The surface this binder covers on bacterial flavodoxin, a small electron-transfer protein, is made mostly of loops, with a tryptophan, several acidic side chains and stretches of glycine-containing backbone. The binder, a 79-residue miniprotein, lays two helices against it. All structures and outcomes here come from computational modelling, and none has been measured.

Target sequence: MKINIIYWSGTGNTQMMAEAIAQGAEEAGAEVAVIPVSEADPSKIDADVVILGCPAMGAENLEESEFGPFYDSVKDKLAGKKLALFGSYDWGDGEWMRTWQADAEEAGAVMLAEGLIVNNTPDDEGLEKCRSLGAKAAT

Starting binder: NEKEVKKLEEMEAQLDALIMLYYIIKPRLLELAEKLGGEEAEAIEEIIEAMKAVLRAVTKEVRKQKKKVKRLQKAEAAQ

Co-folded model of the target and the binder:
Amino acid sequence: MKINIIYWSGTGNTQMMAEAIAQGAEEAGAEVAVIPVSEADPSKIDADVVILGCPAMGAENLEESEFGPFYDSVKDKLAGKKLALFGSYDWGDGEWMRTWQADAEEAGAVMLAEGLIVNNTPDDEGLEKCRSLGAKAAT
Amino acid sequence: NEKEVKKLEEMEAQLDALIMLYYIIKPRLLELAEKLGGEEAEAIEEIIEAMKAVLRAVTKEVRKQKKKVKRLQKAEAAQ
């Protein structure tokens, strides 16, 4: 099973989440690639499972310079794709993730779980949730 | 409709400026809270929470204006 984790991270919080998800998936036996979005092209969604990560930005948006354009370029190909979403936030309440998940569902993605959110730097509980998401994606 | 789009752009710029200020100030406030401790640290945390509350309120207004602009553009395209 091949799992691609594609993410954007500003302060490193979402990157910590991506790495913990990868750890859980690898421990469950998956072949995992962790790909910063700056290094991704649309072909990177050609995996058995795709896991996308982006923190809450601005007015509860996806990051607009790199992640947004990538997501727009692959959204047409999400129909039937096994997908999970994750990210960190600071002052909000998760609205960006609720909006993002709804958009992915409308595009036809098969959501593996509710979008996983962590406030600021992931603590041990947050990292365990990330590892669990990765293990779930691998099965 | 051009009027509402311009209003949205101005609101987005204002929110961006507030976010920039927040990220400039918050780390310095956290450093100061750690250094002082006690009642001073609690007061600093209240200031941070107030800044977050302002950001949430302005975010809500920006998203409201965004929805208004999308409705107007959709209605215009349907003519």

Initially, the binder's Ile19, Tyr22 and Tyr23 on helix 1, and Lys52, Leu55 and Arg56 on helix 2, surround the target's Trp91. Binder Tyr22 and Lys26 meet target Asp90, while binder Leu15, Thr59, Val62 and Arg63 lie against target Ala59. Each round is compared with the baseline, the best design up to that point.

Round 1. What happens with glutamate in place of the binder's Lys26 and alanine in place of its Leu55?

Prediction: The variant falls far behind, and the model cannot place it confidently on the target. Lys26 forms a salt bridge with target Asp90, and Leu55 rests against target Trp91. Glutamate would bring like charges together and alanine would remove nonpolar contact, so either could be responsible. The starting design remains the baseline.

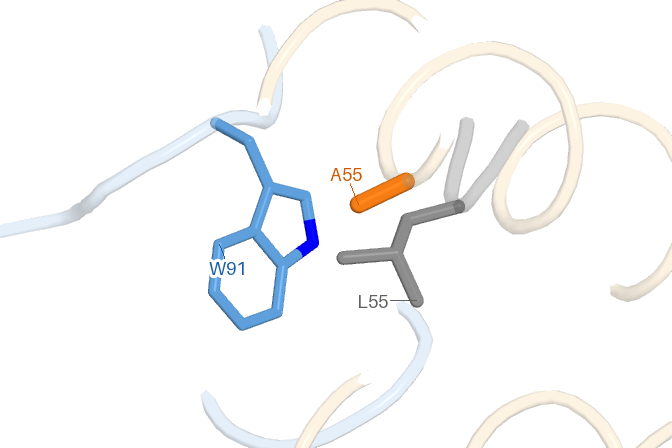
Alanine in place of binder Leu55 beside target Trp91, with the old side chain gray, the new one orange and the target's residues blue. In every panel, a dashed line is a polar contact in that particular model; the description keeps to bonds found in a majority of the models.

Round 2. How does glutamine in place of Leu15, on binder helix 1, fare?

Prediction: It comes out ahead and becomes the baseline. Leucine lies against target Ala59, which glutamine only grazes. Binder Ile19 moves from target Gly58 to Ala59, binder Arg56 gains contact with target Gly92, and binder Thr59 and Val62 leave Ala59. The helices may settle more favorably, though the contacts give no clear reason for the gain.

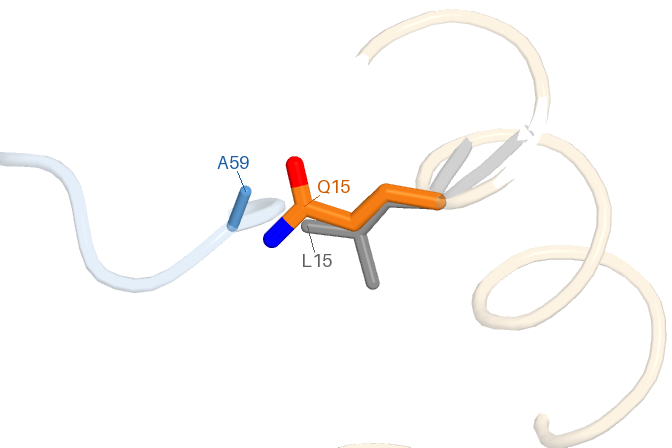
Glutamine in place of binder Leu15 near target Ala59, with the old binder laid onto the new pose.

Round 3. What follows from phenylalanine in place of the binder's Tyr23 together with lysine in place of its Arg63?

Prediction: The pair is predicted to bind better, and both mutations are carried forward. Phe23 keeps tyrosine's contact with target Trp91 and adds one with Asp90. Lys63 preserves the salt bridge to target Glu95 without arginine's close approach to the positive target Arg98. Binder Arg56 also gains a hydrogen bond to the backbone of target Gly92. Closer packing and less repulsion are both plausible, and neither mutation can take the credit alone.

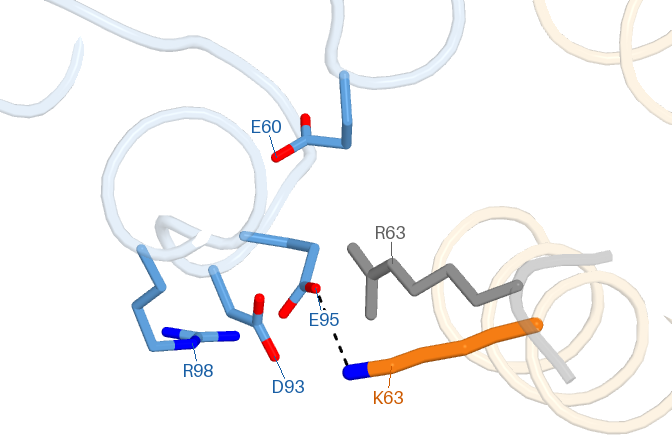
Lysine in place of binder Arg63, with target Glu60, Asp93, Glu95 and Arg98.

Round 4. What is the effect of glutamate in place of Arg56 on binder helix 2?

Prediction: This design lands far behind the baseline and is dropped. Arginine lies against target Trp91 and hydrogen-bonds to the backbone of Trp91 and Gly92. Glutamate keeps a hydrogen bond to Gly92 but loses Trp91. That loss probably matters, and a negative charge may also be unwelcome on this acidic loop.

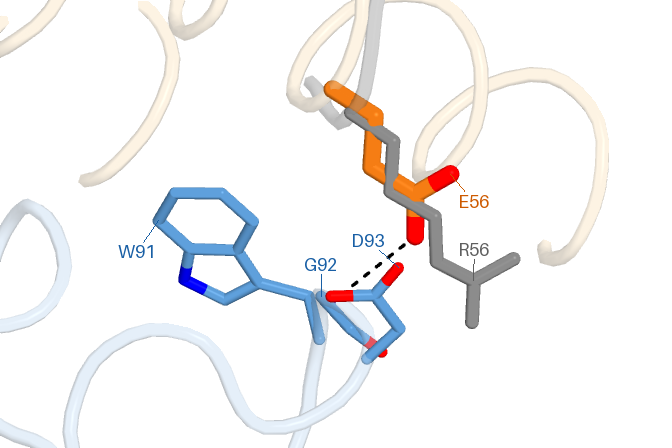
Glutamate in place of binder Arg56, with target Trp91, Gly92 and Asp93.

Round 5. How does the binder do with leucine in place of Phe23 and isoleucine in place of Lys63?

Prediction: It is expected to bind much worse, so neither mutation stays. Phe23 touches target Asp90 and Trp91, whereas leucine finds no consistent partner. Ile63 touches target Glu60 but cannot form lysine's salt bridge to Glu95. Binder Gln15 gains a hydrogen bond to the target's Gly58 backbone, while the binder's Ile19 loses target Ala59 and its Arg56 loses the bond to target Gly92. The missing ring, the missing charge or both could explain the drop.

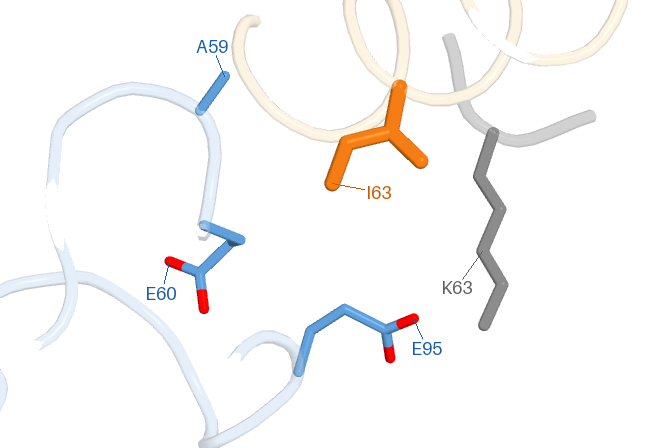
Isoleucine in place of binder Lys63, with target Ala59, Glu60 and Glu95.

Round 6. What does phenylalanine in place of the binder's Tyr22 do?

Prediction: It comes out behind, and tyrosine stays. The ring still lies against target Asp90 and Trp91, but the hydrogen bond to Asp90 is gone. Since the two residues differ only by a hydroxyl, that bond is the likely reason.

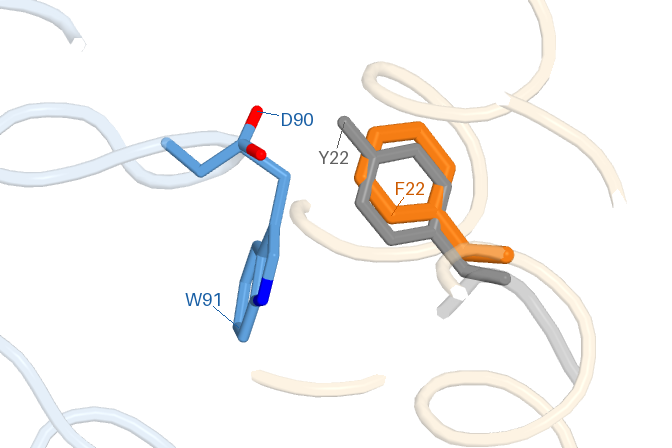
Phenylalanine in place of binder Tyr22, with target Asp90 and Trp91.

Round 7. How does alanine in place of the binder's Arg56 compare?

Prediction: Modelled binding is much worse, and the baseline holds. Alanine scarcely reaches target Trp91 and makes neither of arginine's hydrogen bonds to the target backbone. Because no negative charge is introduced, the result suggests that arginine's own contacts matter, beyond any repulsion in round 4.

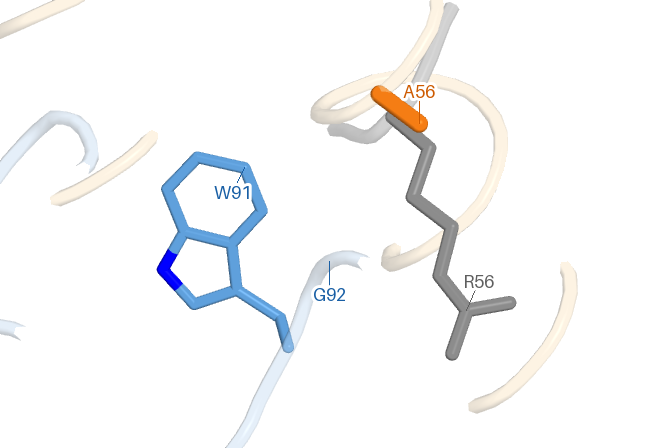
Alanine in place of binder Arg56, with target Trp91 and Gly92.

Round 8. What comes of asparagine in place of Lys26 on binder helix 1?

Prediction: The variant trails by a wide margin and is set aside. The salt bridge with target Asp90 gives way to a glancing contact. Asparagine is polar, but apparently too short and lacking the charge to stand in for lysine.

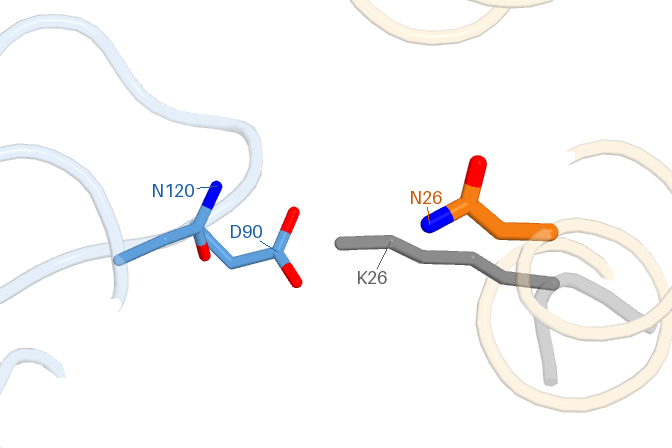
Asparagine in place of binder Lys26, with target Asp90 and Asn120.

Round 9. And what of glutamine in place of the binder's Lys26?

Prediction: It is predicted to bind worse than the baseline, so lysine stays. Glutamine also just brushes target Asp90. The penalty is smaller than asparagine's, perhaps because glutamine is longer or better suited to a helix, though the contacts do not distinguish them. Both results point to the value of the salt bridge.

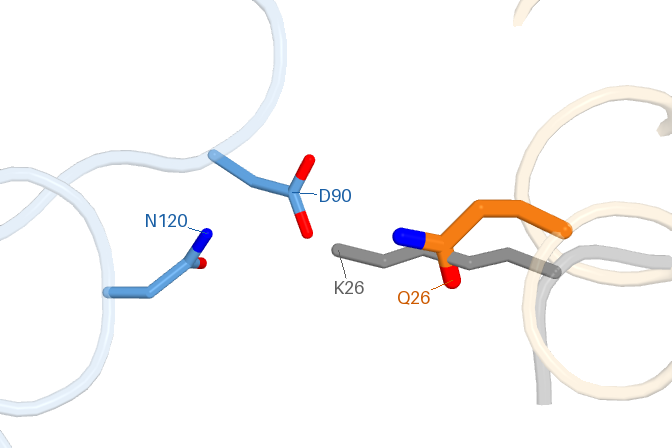
Glutamine in place of binder Lys26, with target Asp90 and Asn120.

Round 10. What happens with glutamate in place of the binder's Asp16 and leucine in place of its Ile19?

Prediction: The pair comes out behind and is discarded. Neither acid at position 16 keeps a lasting contact with the target. Leu19 retains isoleucine's contacts with target Ala59 and Trp91 and adds Gly58. Binder Lys63 gains packing against target Glu95, while binder Phe23 loses target Asp90. These small exchanges do not clearly explain the decline or assign it to either mutation.

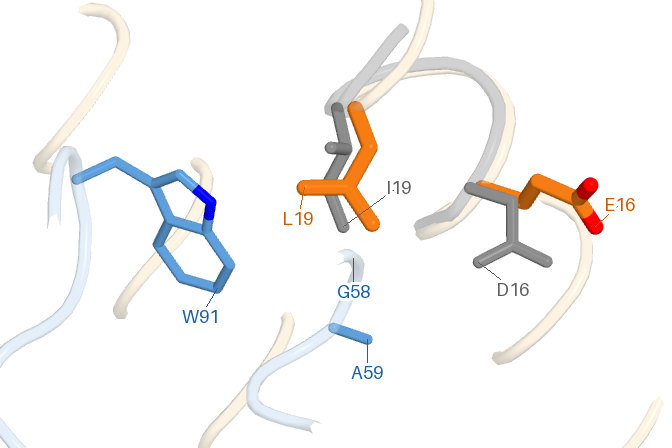
Leucine in place of binder Ile19 and glutamate in place of binder Asp16, with target Gly58, Ala59 and Trp91.

Round 11. How does the design respond to alanine in place of the binder's Tyr22?

Prediction: It drops far behind, with no reliable placement on the target, and is not kept. Alanine removes both the hydroxyl that bonds to target Asp90 and the ring that lies against Asp90 and Trp91. The milder loss with phenylalanine suggests that the ring contributes in its own right.

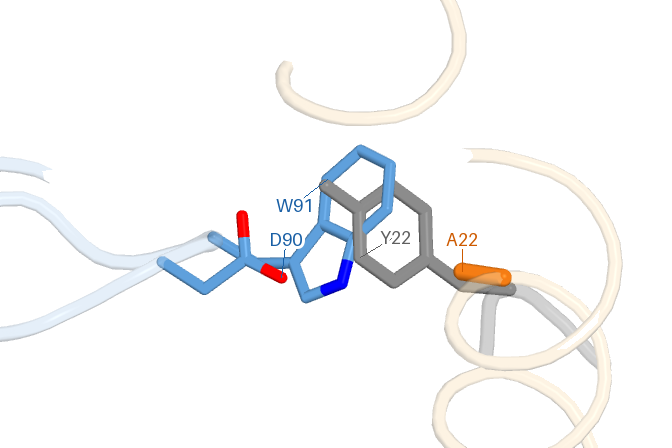
Alanine in place of binder Tyr22, with target Asp90 and Trp91.

Round 12. What results from leucine in place of the binder's Gln15 along with tryptophan in place of its Leu55?

Prediction: The combination is predicted to bind far worse, and the baseline stands. Leu15 lies against target Gly58 and Ala59, where glutamine only grazes Ala59. Trp55 keeps leucine's contact with target Trp91, adds Met57 and Asp90, and hydrogen-bonds to the Gly58 backbone. The binder shifts, however: its Phe23 reaches target Thr11 and Met57, and its Ile19 and Tyr22 lose Trp91. The bulky ring may displace these neighbors, but undoing the mutation from round 2 may also contribute.

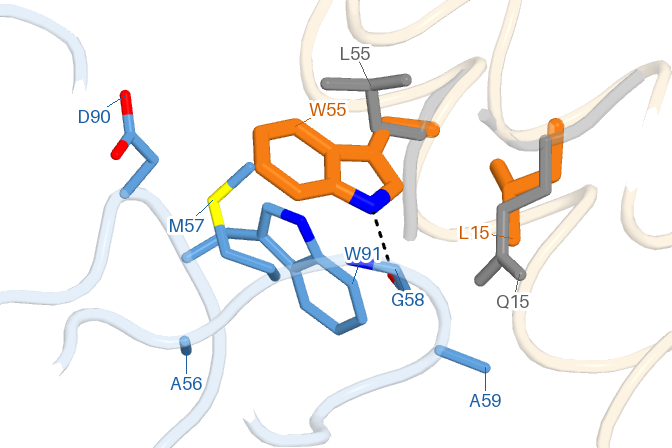
Tryptophan in place of binder Leu55 and leucine in place of binder Gln15, with target Met57, Gly58, Ala59, Asp90 and Trp91 and the old binder laid onto the new pose.

Round 13. What is the effect of histidine in place of Thr59 on binder helix 2?

Prediction: Histidine comes out ahead and joins the baseline. Threonine touches only target Trp91, while histidine also reaches Ala59 and Glu60 and both touches and hydrogen-bonds to Glu95. Binder Lys63 gains packing against Glu95 too, although binder Arg56 loses its bond to target Gly92. The larger polar ring seems to span the gap between the target's two loops while giving an acidic side chain a partner.

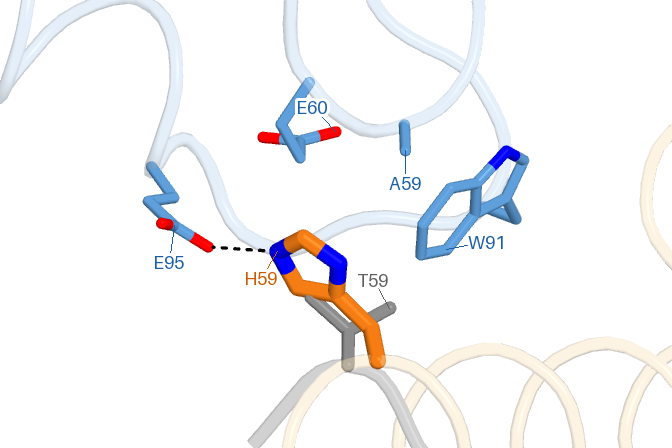
Histidine in place of binder Thr59, with target Ala59, Glu60, Trp91 and Glu95.

Round 14. How does lysine in place of the binder's Leu55 fare?

Prediction: It ends up far behind, with its position on the target uncertain, so leucine remains. Leucine gives target Trp91 a compact nonpolar neighbor, and a charged side chain probably fits that setting poorly even with acids nearby. Here position 55 is shown to be sensitive on its own.

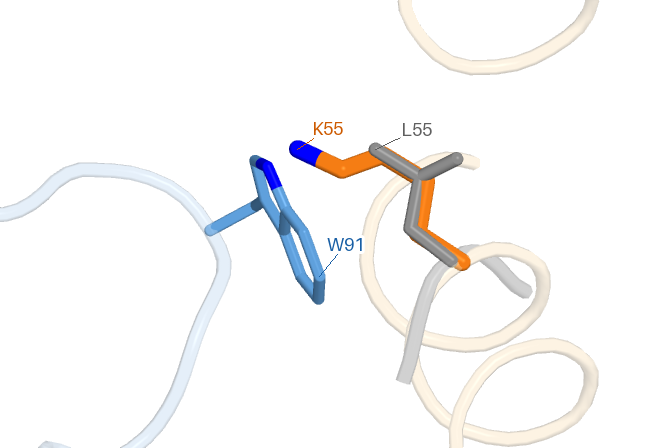
Lysine in place of binder Leu55 near target Trp91, with the variant laid onto the earlier design's pose.

Round 15. What does histidine in place of the binder's Arg56 do?

Prediction: Expected binding is worse, and arginine is retained. In this baseline, arginine lies along target Trp91 and Gly92 and hydrogen-bonds to the Trp91 backbone. Histidine makes only faint contact with target Trp91 and Asp93. It costs less than alanine or glutamate did against the earlier baseline, but all three appear to lack arginine's reach and hydrogen bonding at Trp91.

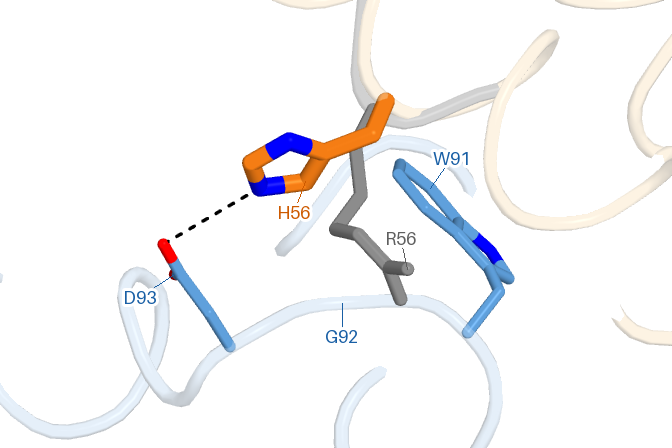
Histidine in place of binder Arg56, with target Trp91, Gly92 and Asp93.

Round 16. What happens with tyrosine in place of Lys52 on binder helix 2?

Prediction: The variant comes out far behind and is not adopted. Both side chains touch target Trp91, and binder Arg56 even regains its hydrogen bond to target Gly92, so the contacts leave the loss unexplained. Lysine's flexibility, or its positive charge near an acidic surface, may matter.

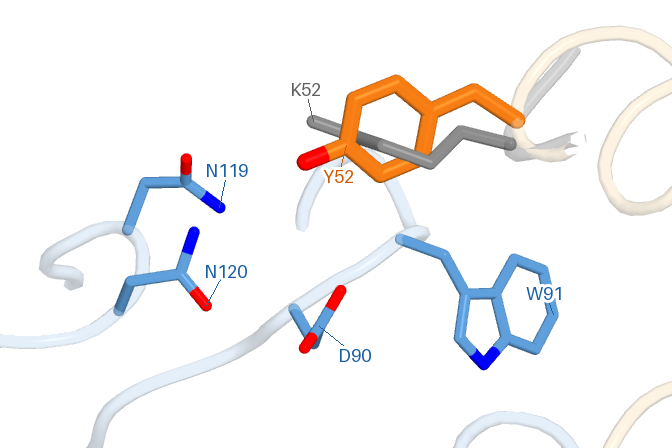
Tyrosine in place of binder Lys52, with target Asp90, Trp91, Asn119 and Asn120.

The best design overall is the one from round 13, carrying Gln15, Phe23, His59 and Lys63. It is predicted to bind far better than the starting binder, and its interface is modelled with confidence.

Final binder: NEKEVKKLEEMEAQQDALIMLYFIIKPRLLELAEKLGGEEAEAIEEIIEAMKAVLRAVHKEVKKQKKKVKRLQKAEAAQ

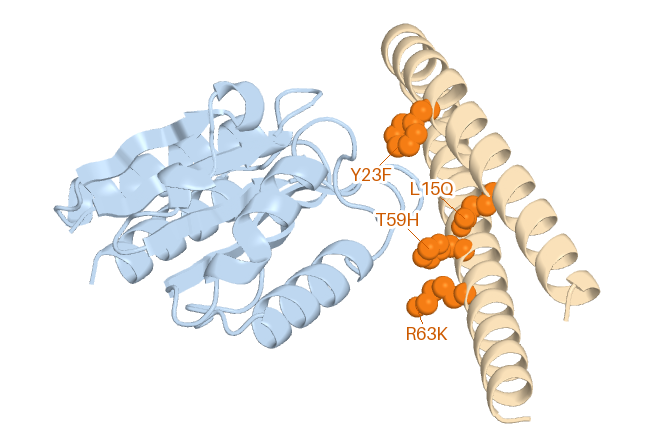
The whole final complex, with the target pale blue, the binder pale orange and the side chains that differ from the start as orange spheres.

The predictions favor a binder that encloses the target's Trp91 and supplies partners for its Asp90 and Glu95. Around Trp91, they favor the binder's nonpolar Ile19 and Leu55, aromatic Tyr22 and Phe23, and long, positive Lys52 and Arg56, the last also bonding to the target backbone. Target Asp90 is best served by the hydroxyl of binder Tyr22 and the charge of binder Lys26, and target Glu95 by the polar ring of binder His59 with Lys63 beside it. At binder position 15, glutamine is preferred to leucine despite making little contact. The preferences at positions 19, 23 and 63 are less certain, since they rest on paired mutations.

The same predictions argue against neutral amides at binder position 26, loss of the hydroxyl or ring at 22, shorter or acidic side chains at 56, tyrosine at 52 and lysine at 55, with added bulk at 55 also suspect. Extra contacts appear to be worth having only when the binder keeps its arrangement around the target's Trp91.